# Side-chain requirements of a minibinder against a staphylococcal regulator

The starting design was a largely helical minibinder of 81 residues, and the prediction could not seat it on its target with any certainty. That target was a regulator from Staphylococcus, represented by a sequence that may cover only one domain of the protein.

Target sequence: MDNKQVLNVESIFYYESNRKKIISELKKQHSLKLNDILFLYHLKSTNSRRISLHKVKQSIDFSLMEIHKSLTTLTEKNMAELLKSFDSIQKNVLGSN

Starting design: SSNLTVDEAVEFIRSVLEVAGDKVENFAIALKFALSQIEETEDEEERRELRRRLRRILRRRYRGNPRLLREAARVIREYYQ

This is the structural model for those sequences.
Amino acid sequence: MDNKQVLNVESIFYYESNRKKIISELKKQHSLKLNDILFLYHLKSTNSRRISLHKVKQSIDFSLMEIHKSLTTLTEKNMAELLKSFDSIQKNVLGSN
Amino acid sequence: SSNLTVDEAVEFIRSVLEVAGDKVENFAIALKFALSQIEETEDEEERRELRRRLRRILRRRYRGNPRLLREAARVIREYYQ
């Protein structure tokens, strides 16, 4: 588990096409790399009081250097605005299905 | 997330807060992330020590910034309510 990138398998498994659309739109709108998007998703999960940390524990295995790099990128692009954009994109993708 | 000593975890937390800068919203997000890393720590004694060290970092680093200190208090209060 710790040697692989771990995502919330439950959500991704049931929404594979939606996951691809959400990632594609985040890359397009914000020029984010895949690792930045996965870290942004992790931040979204840890900032929600209602998400069980146990279910998110299959989290991405980032090195400290990768975490710092992603935090720097997300901060430069305003993390709060990126989280709002993530939520909007997710709702639009799920609502259009 | 990793097998850090307490001192290494403290330095990581300090750098996370530093990278987030002074924007209140980014600071709040970074602080919540730091709290999640602390609470994911399995050892109870280490977890308690990390909580104490985080509060010390906040008081010392942001001594002249009452806006961020108020936000830190709000974030911590909400995290543990």

All structures here were predicted, and every statement about binding rests on a computed assessment of their interfaces rather than on measurement. Each mutant was made from the template, meaning the best design up to that point, and was compared with it.

## Positions along binder helices 1 and 2

The mutant V19L, in helix 1, was predicted to bind more weakly than the starting design. Leucine lengthened an aliphatic side chain by one carbon, but neither version had a reliable placement on the target, so no contact could account for the difference.

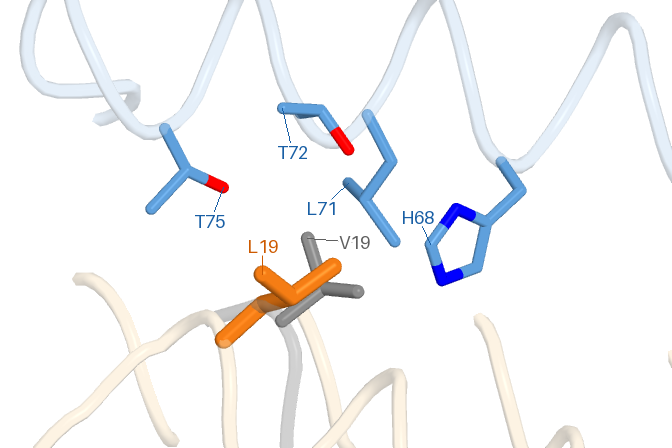
The V19L site, with the old side chain in gray, the new one in orange and target residues His68, Leu71, Thr72 and Thr75 in blue. Here and below, any dashes link polar atoms that lie close in one sampled model; the text counts only contacts that most of the models share.

The calculation disfavored N26V, in helix 2. Exchanging a polar amide for a small, branched hydrophobic group left the binder's position as uncertain as before, and Asn26 was retained.

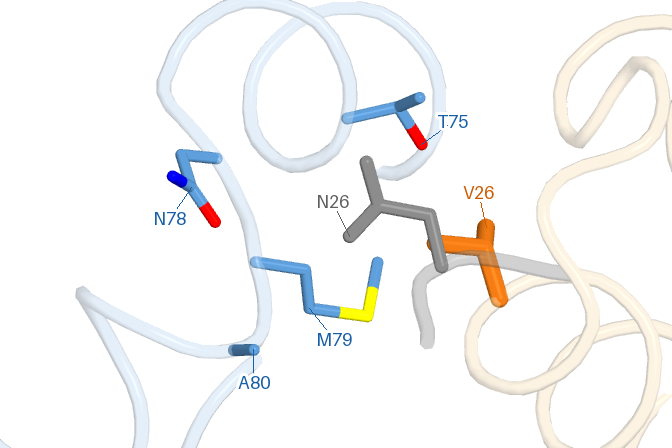
The N26V site with target residues Thr75, Asn78, Met79 and Ala80.

With A9S, in helix 1, predicted binding was again weaker. Serine generally supports a helix less well than alanine, which may have contributed, although there was no well-defined interface against which to check this idea.

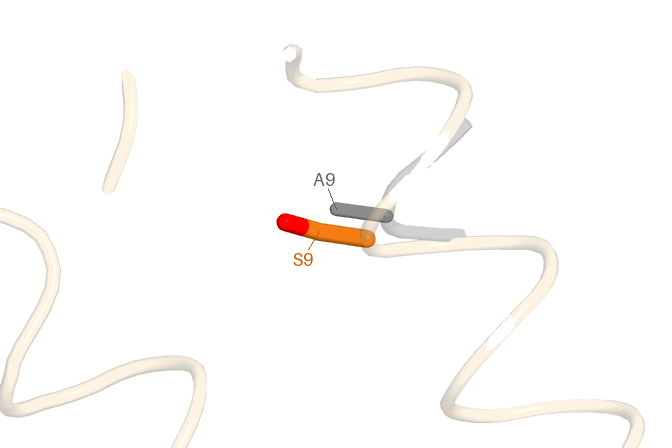
The A9S site, with the old binder laid onto the new pose and no target residue near enough to be drawn.

K32L, in helix 2, was also disfavored by the calculation. It replaced a flexible, positively charged side chain with a hydrophobic one. The complex remained poorly defined, leaving the cause unknown, and the starting design stayed the template.

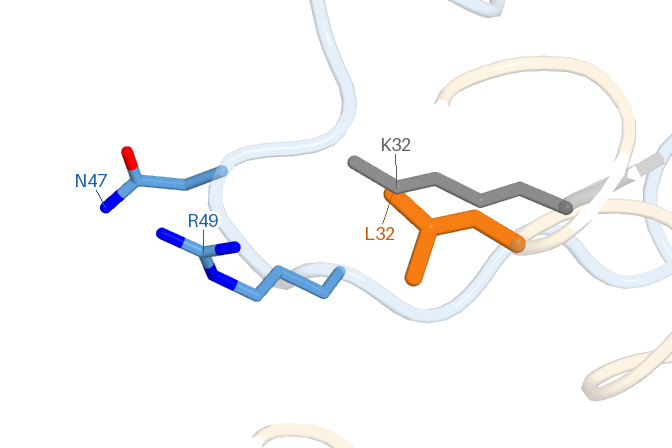
The K32L site with target residues Asn47 and Arg49.

The mutant F33I, at the next position in helix 2, was predicted to bind more tightly. The binder, previously unsettled, now took up a definite position, with its Ile33 against target residues Ile51, Leu53 and Leu71. These form an aliphatic patch, which a compact, branched side chain may fit more readily than a broad, rigid aromatic ring. F33I was carried forward as the new template.

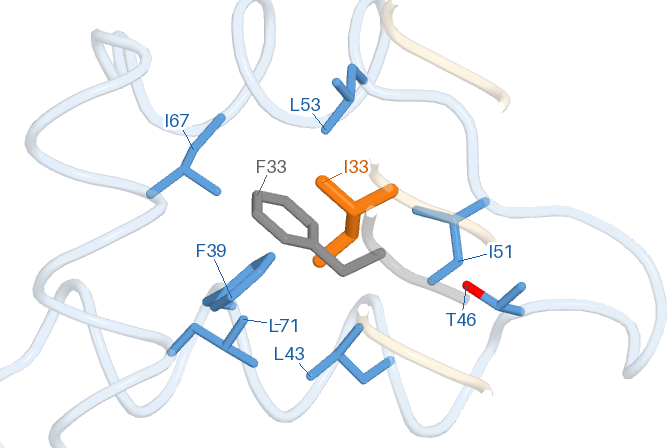
The F33I site among target residues including Phe39, Leu43, Ile51, Leu53, Ile67 and Leu71.

## The target surface along helix 2

E40D, further along helix 2, was predicted to bind more weakly than this template. The binder's Glu40 had lain against target Leu53 and His54 and formed hydrogen bonds to their backbone, whereas the mutant could not be placed reliably. Aspartate keeps the carboxylate but is one methylene shorter, suggesting that charge alone was insufficient without the reach to meet that backbone.

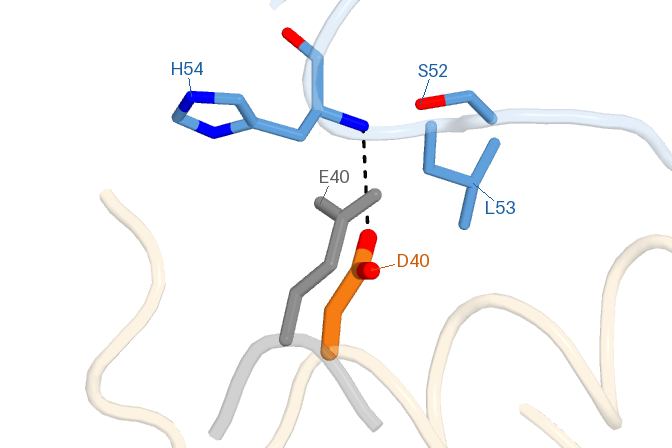
The E40D site with target residues Ser52, Leu53 and His54.

At the same position, the calculation strongly disfavored E40I. Isoleucine has no side-chain atoms able to reproduce the hydrogen bonds from glutamate to the backbone of target Leu53 and His54, and the defined binding mode disappeared. Hydrophobic bulk was apparently no substitute for this polar attachment, even beside a target leucine.

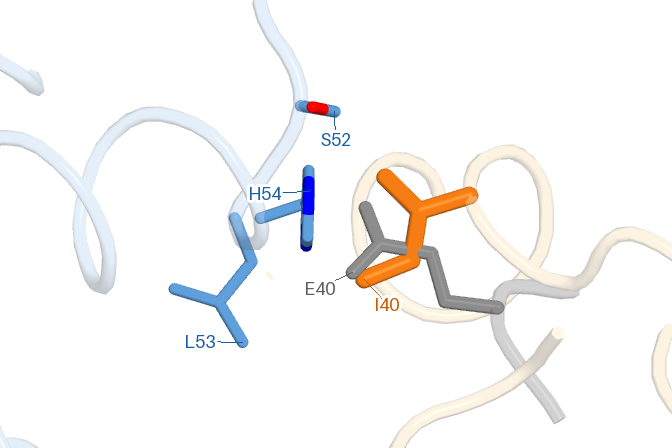
The E40I site with target residues Ser52, Leu53 and His54.

I29V, also in helix 2, left predicted binding essentially unchanged. The binder's Ile29 had rested on target Met79, and the smaller valine contacted target Leu43 as well as Met79. Either branched aliphatic residue seemed adequate for this hydrophobic surface. The added contact brought no clear advantage, and the template kept isoleucine.

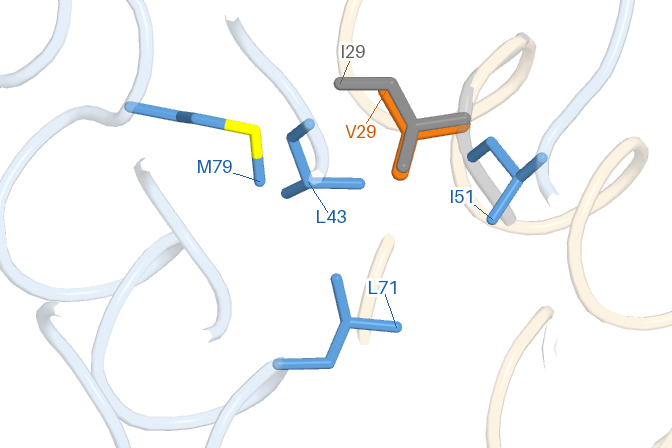
The I29V site with target residues Leu43, Ile51, Leu71 and Met79.

The mutant K32W was predicted to bind far more weakly. In the template, Lys32 had run alongside Arg49 and Ile51 of a target loop and donated a hydrogen bond to the backbone of target Ser48. With tryptophan, no dependable arrangement emerged. Lysine offers a slender hydrocarbon stem and a mobile polar tip, a combination that the bulky indole probably could not imitate against this loop.

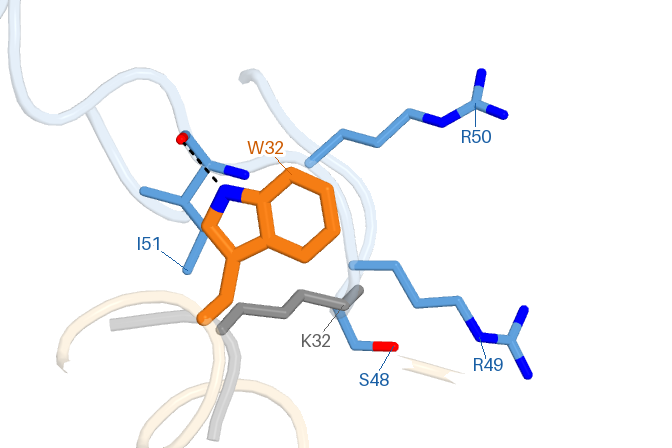
The K32W site with target residues Ser48, Arg49, Arg50 and Ile51.

## Helix 1, the chain termini and the polar contact at position 40

S15T, in helix 1, was strongly disfavored by the calculation. The binder's Ser15 had only grazed target His68, yet an extra methyl group made the whole placement uncertain. So slight a contact did not explain so large an effect. Crowding or the cost of a β-branched residue within a helix were possible causes.

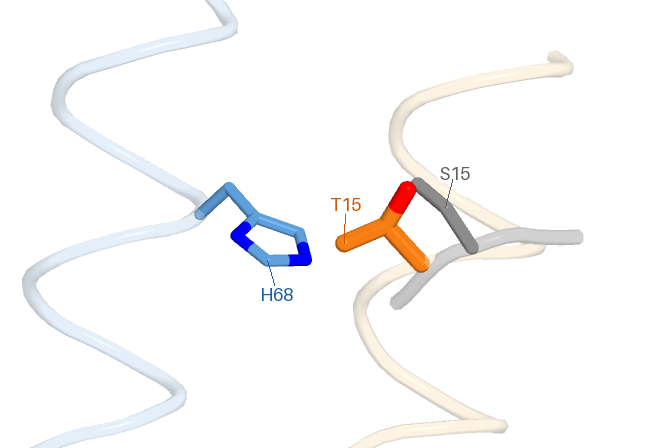
The S15T site with target residue His68.

Much weaker binding was predicted for L4V, in the binder's N-terminal loop. Leu4 had made a hydrophobic contact with target Leu64, and the valine mutant had no settled position. The shorter side chain may have failed to reach its partner, which would mean that a residue outside the helices helped to hold the binder in place.

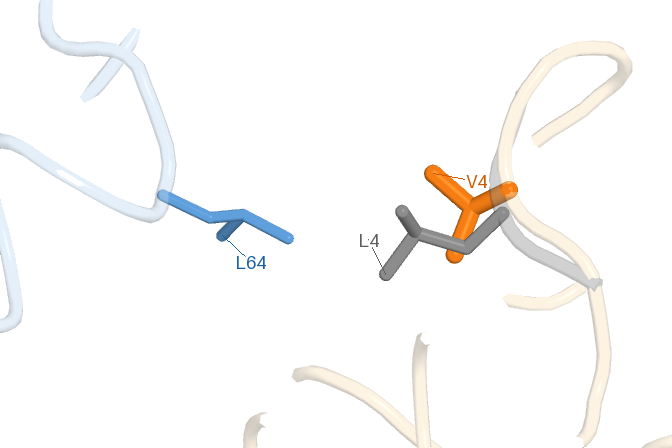
The L4V site with target residue Leu64, the mutant being laid onto the template's pose.

V19L, now made on the template carrying Ile33, was neither favored nor disfavored by the calculation. Valine and leucine both lay against target His68, Leu71 and Thr72, so the extra carbon appeared to be accommodated without finding a new partner. Val19 was retained. The same mutation had been disfavored in the starting design, showing that its computed effect depended on the rest of the sequence.

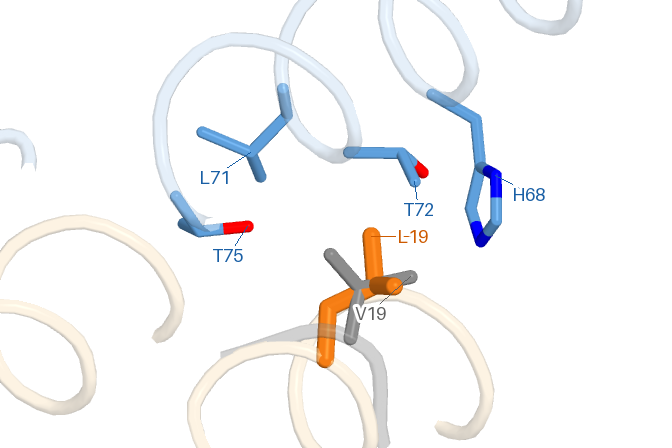
The V19L site with target residues His68, Leu71, Thr72 and Thr75.

The mutant E40S was predicted to bind far more weakly. The attachment of binder Glu40 to target Leu53 and His54 gave way to an ill-defined complex. Serine can form hydrogen bonds, but it is short and uncharged. Together with the aspartate and isoleucine mutants, this suggested that both length and the carboxylate mattered, since aspartate, which preserved the latter, suffered least.

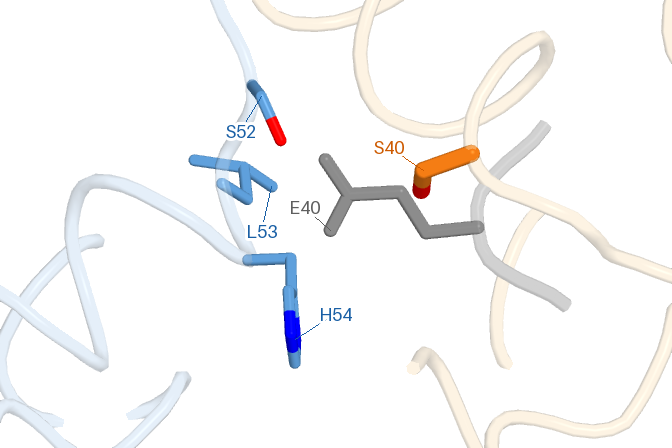
The E40S site with target residues Ser52, Leu53 and His54.

The calculation heavily disfavored F12L, in helix 1. The binder's Phe12 had leaned on target Leu64, the residue also contacted by binder Leu4, and the mutant could no longer be positioned with confidence. Leucine remained hydrophobic but presumably lacked the breadth of the ring. Exchanging an aromatic residue for an aliphatic one, helpful at position 33, was thus no general rule.

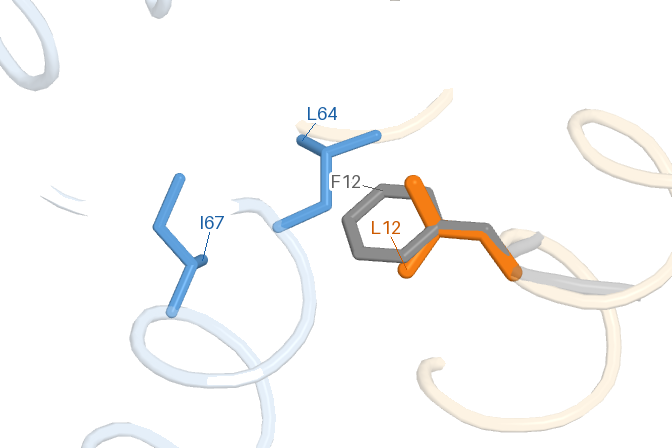
The F12L site with target residues Leu64 and Ile67, the mutant being laid onto the template's pose.

Q81E, at the binder's C terminus, made no appreciable difference to predicted binding. Glutamine and glutamate alike only brushed target Arg49 and Arg50, while elsewhere binder Ser15 came to rest against target His68. A negative charge might be expected to attract these arginines, but no salt bridge appeared, perhaps because the chain end was mobile and exposed to solvent. The mutation was not kept.

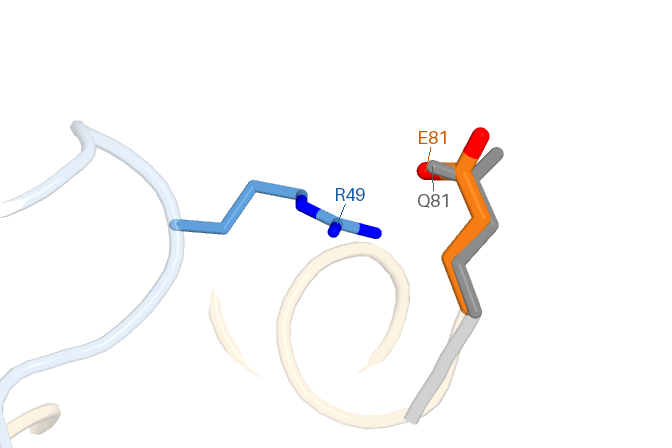
The Q81E site with target residue Arg49.

## The target face from Leu53 to Thr75

Q37L, in helix 2, was favored by the calculation. The binder's Gln37 had made only marginal contact with target Leu53, Lys57 and Leu64, whereas leucine packed against Leu64. A nonpolar side chain plausibly suited the neighboring leucines better than an amide did. The gain came even though binder Val19 lost its contact with target His68 and binder Ser36 lost its hydrogen bond to the backbone of target Leu53. The template now carried F33I and Q37L.

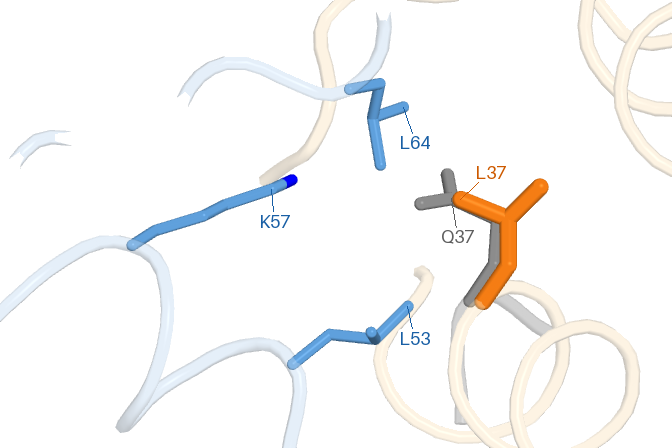
The Q37L site with target residues Leu53, Lys57 and Leu64.

On this template, N26V was predicted to bind more tightly. The binder's Asn26 had scarcely reached target Thr75 and Met79, but valine settled against Leu71 and Thr75, probably matching the leucine side chain and the threonine methyl group.

Other contacts shifted as well. The backbone of binder Ser15 gained a hydrogen bond to target His68, binder Val19 returned to that histidine, and binder Leu37 met target Leu53. Packing was lost between binder Val16 and target Leu71, and between binder Glu40 and target His54. N26V had been disfavored in the starting design, so its benefit may have required a helix already seated on the target. It joined F33I and Q37L in the template.

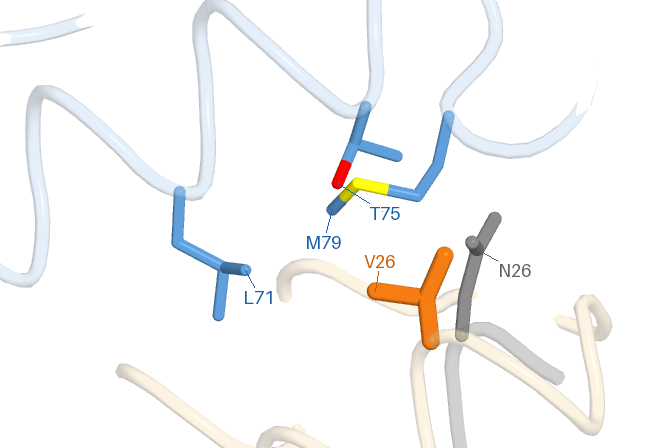
The N26V site with target residues Leu71, Thr75 and Met79.

The mutant V16F, in helix 1, was predicted to bind about as well as the template. Binder Val16 had contacted target His68, and the ring extended this to Ile67 and Leu71. Binder Phe12 also gained contact with target Met65, as did binder Ile33 with target Ile51. The contacts did not explain why this broader packing yielded no advantage, and valine was retained.

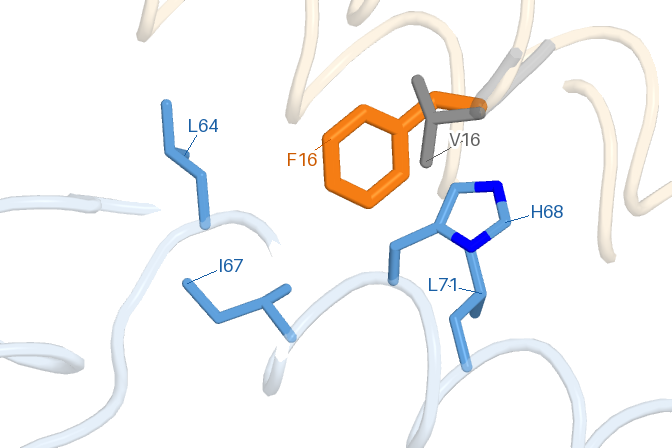
The V16F site with target residues Leu64, Ile67, His68 and Leu71.

For V19A, the calculation indicated weaker binding. The binder's Val19 had covered target His68, Leu71, Thr72 and Thr75, whereas alanine offered only a hydrogen bond from its backbone to Thr75. Binder Ser15 lost a hydrogen bond to target His68, and binder Val26 parted from target Thr75. New contacts from binder Val16, Glu25 and Val26 to target Leu71, Met79 and Leu74, respectively, did not compensate. Since leucine had been tolerated once the binder was seated, alanine was probably too small to fill this site.

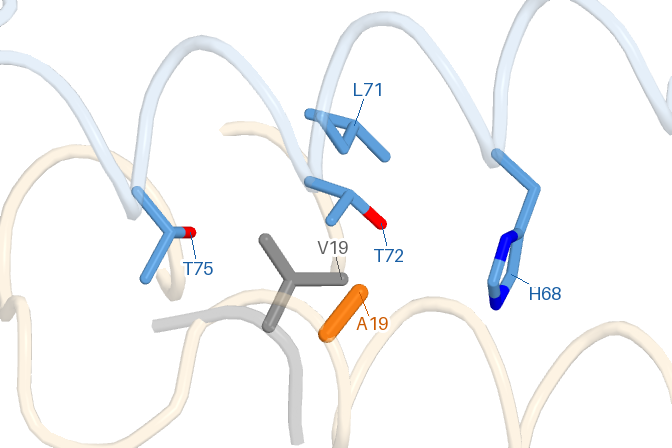
The V19A site with target residues His68, Leu71, Thr72 and Thr75.

## The interface as a whole

The best design combined N26V, F33I and Q37L. It was predicted to bind far more tightly than the starting design, and its interface was modelled with confidence.

Final design: SSNLTVDEAVEFIRSVLEVAGDKVEVFAIALKIALSLIEETEDEEERRELRRRLRRILRRRYRGNPRLLREAARVIREYYQ

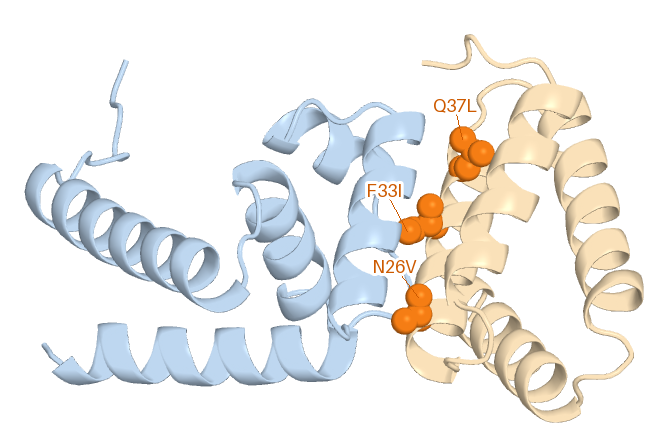
The whole final complex, with the target in pale blue, the binder in pale orange and the side chains that differ from the start as orange spheres.

The predictions favored an aliphatic face on binder helix 2, with Val26 against target Leu71 and Thr75, Ile29 against Leu43, Ile33 against Leu53 and Ile67, and Leu37 against Leu53. Beside it, binder Leu4 and Phe12 covered target Leu64, while binder Ser15, Val16 and Val19 gathered around target His68. Valine at position 29, phenylalanine at 16 and leucine at 19 were each tolerated in a seated binder, without computed benefit.

Polar contacts bordered this surface. Binder Glu40 formed hydrogen bonds to the backbone of target Leu53 and His54, and binder Ser36 to that of target Ile51, while binder Lys32 lay along target Arg49 and Ile51. The binder's Glu78, Tyr79 and Gln81 used their own backbone to bond with target Arg49 or Arg50, and an acidic side chain at position 81 had offered nothing when tried.

Against this target, the calculations therefore favored aliphatic residues over the original amides at binder positions 26 and 37 once the helix was seated, and isoleucine over phenylalanine at 33. They also favored keeping a long carboxylate at 40, a flexible lysine at 32 and a small serine at 15. The changes to avoid, on this computed evidence, were smaller hydrophobic residues at 4, 12 and 19, threonine at 15, hydrophobic replacements at 32, and shortening or removal of the acidic side chain at 40.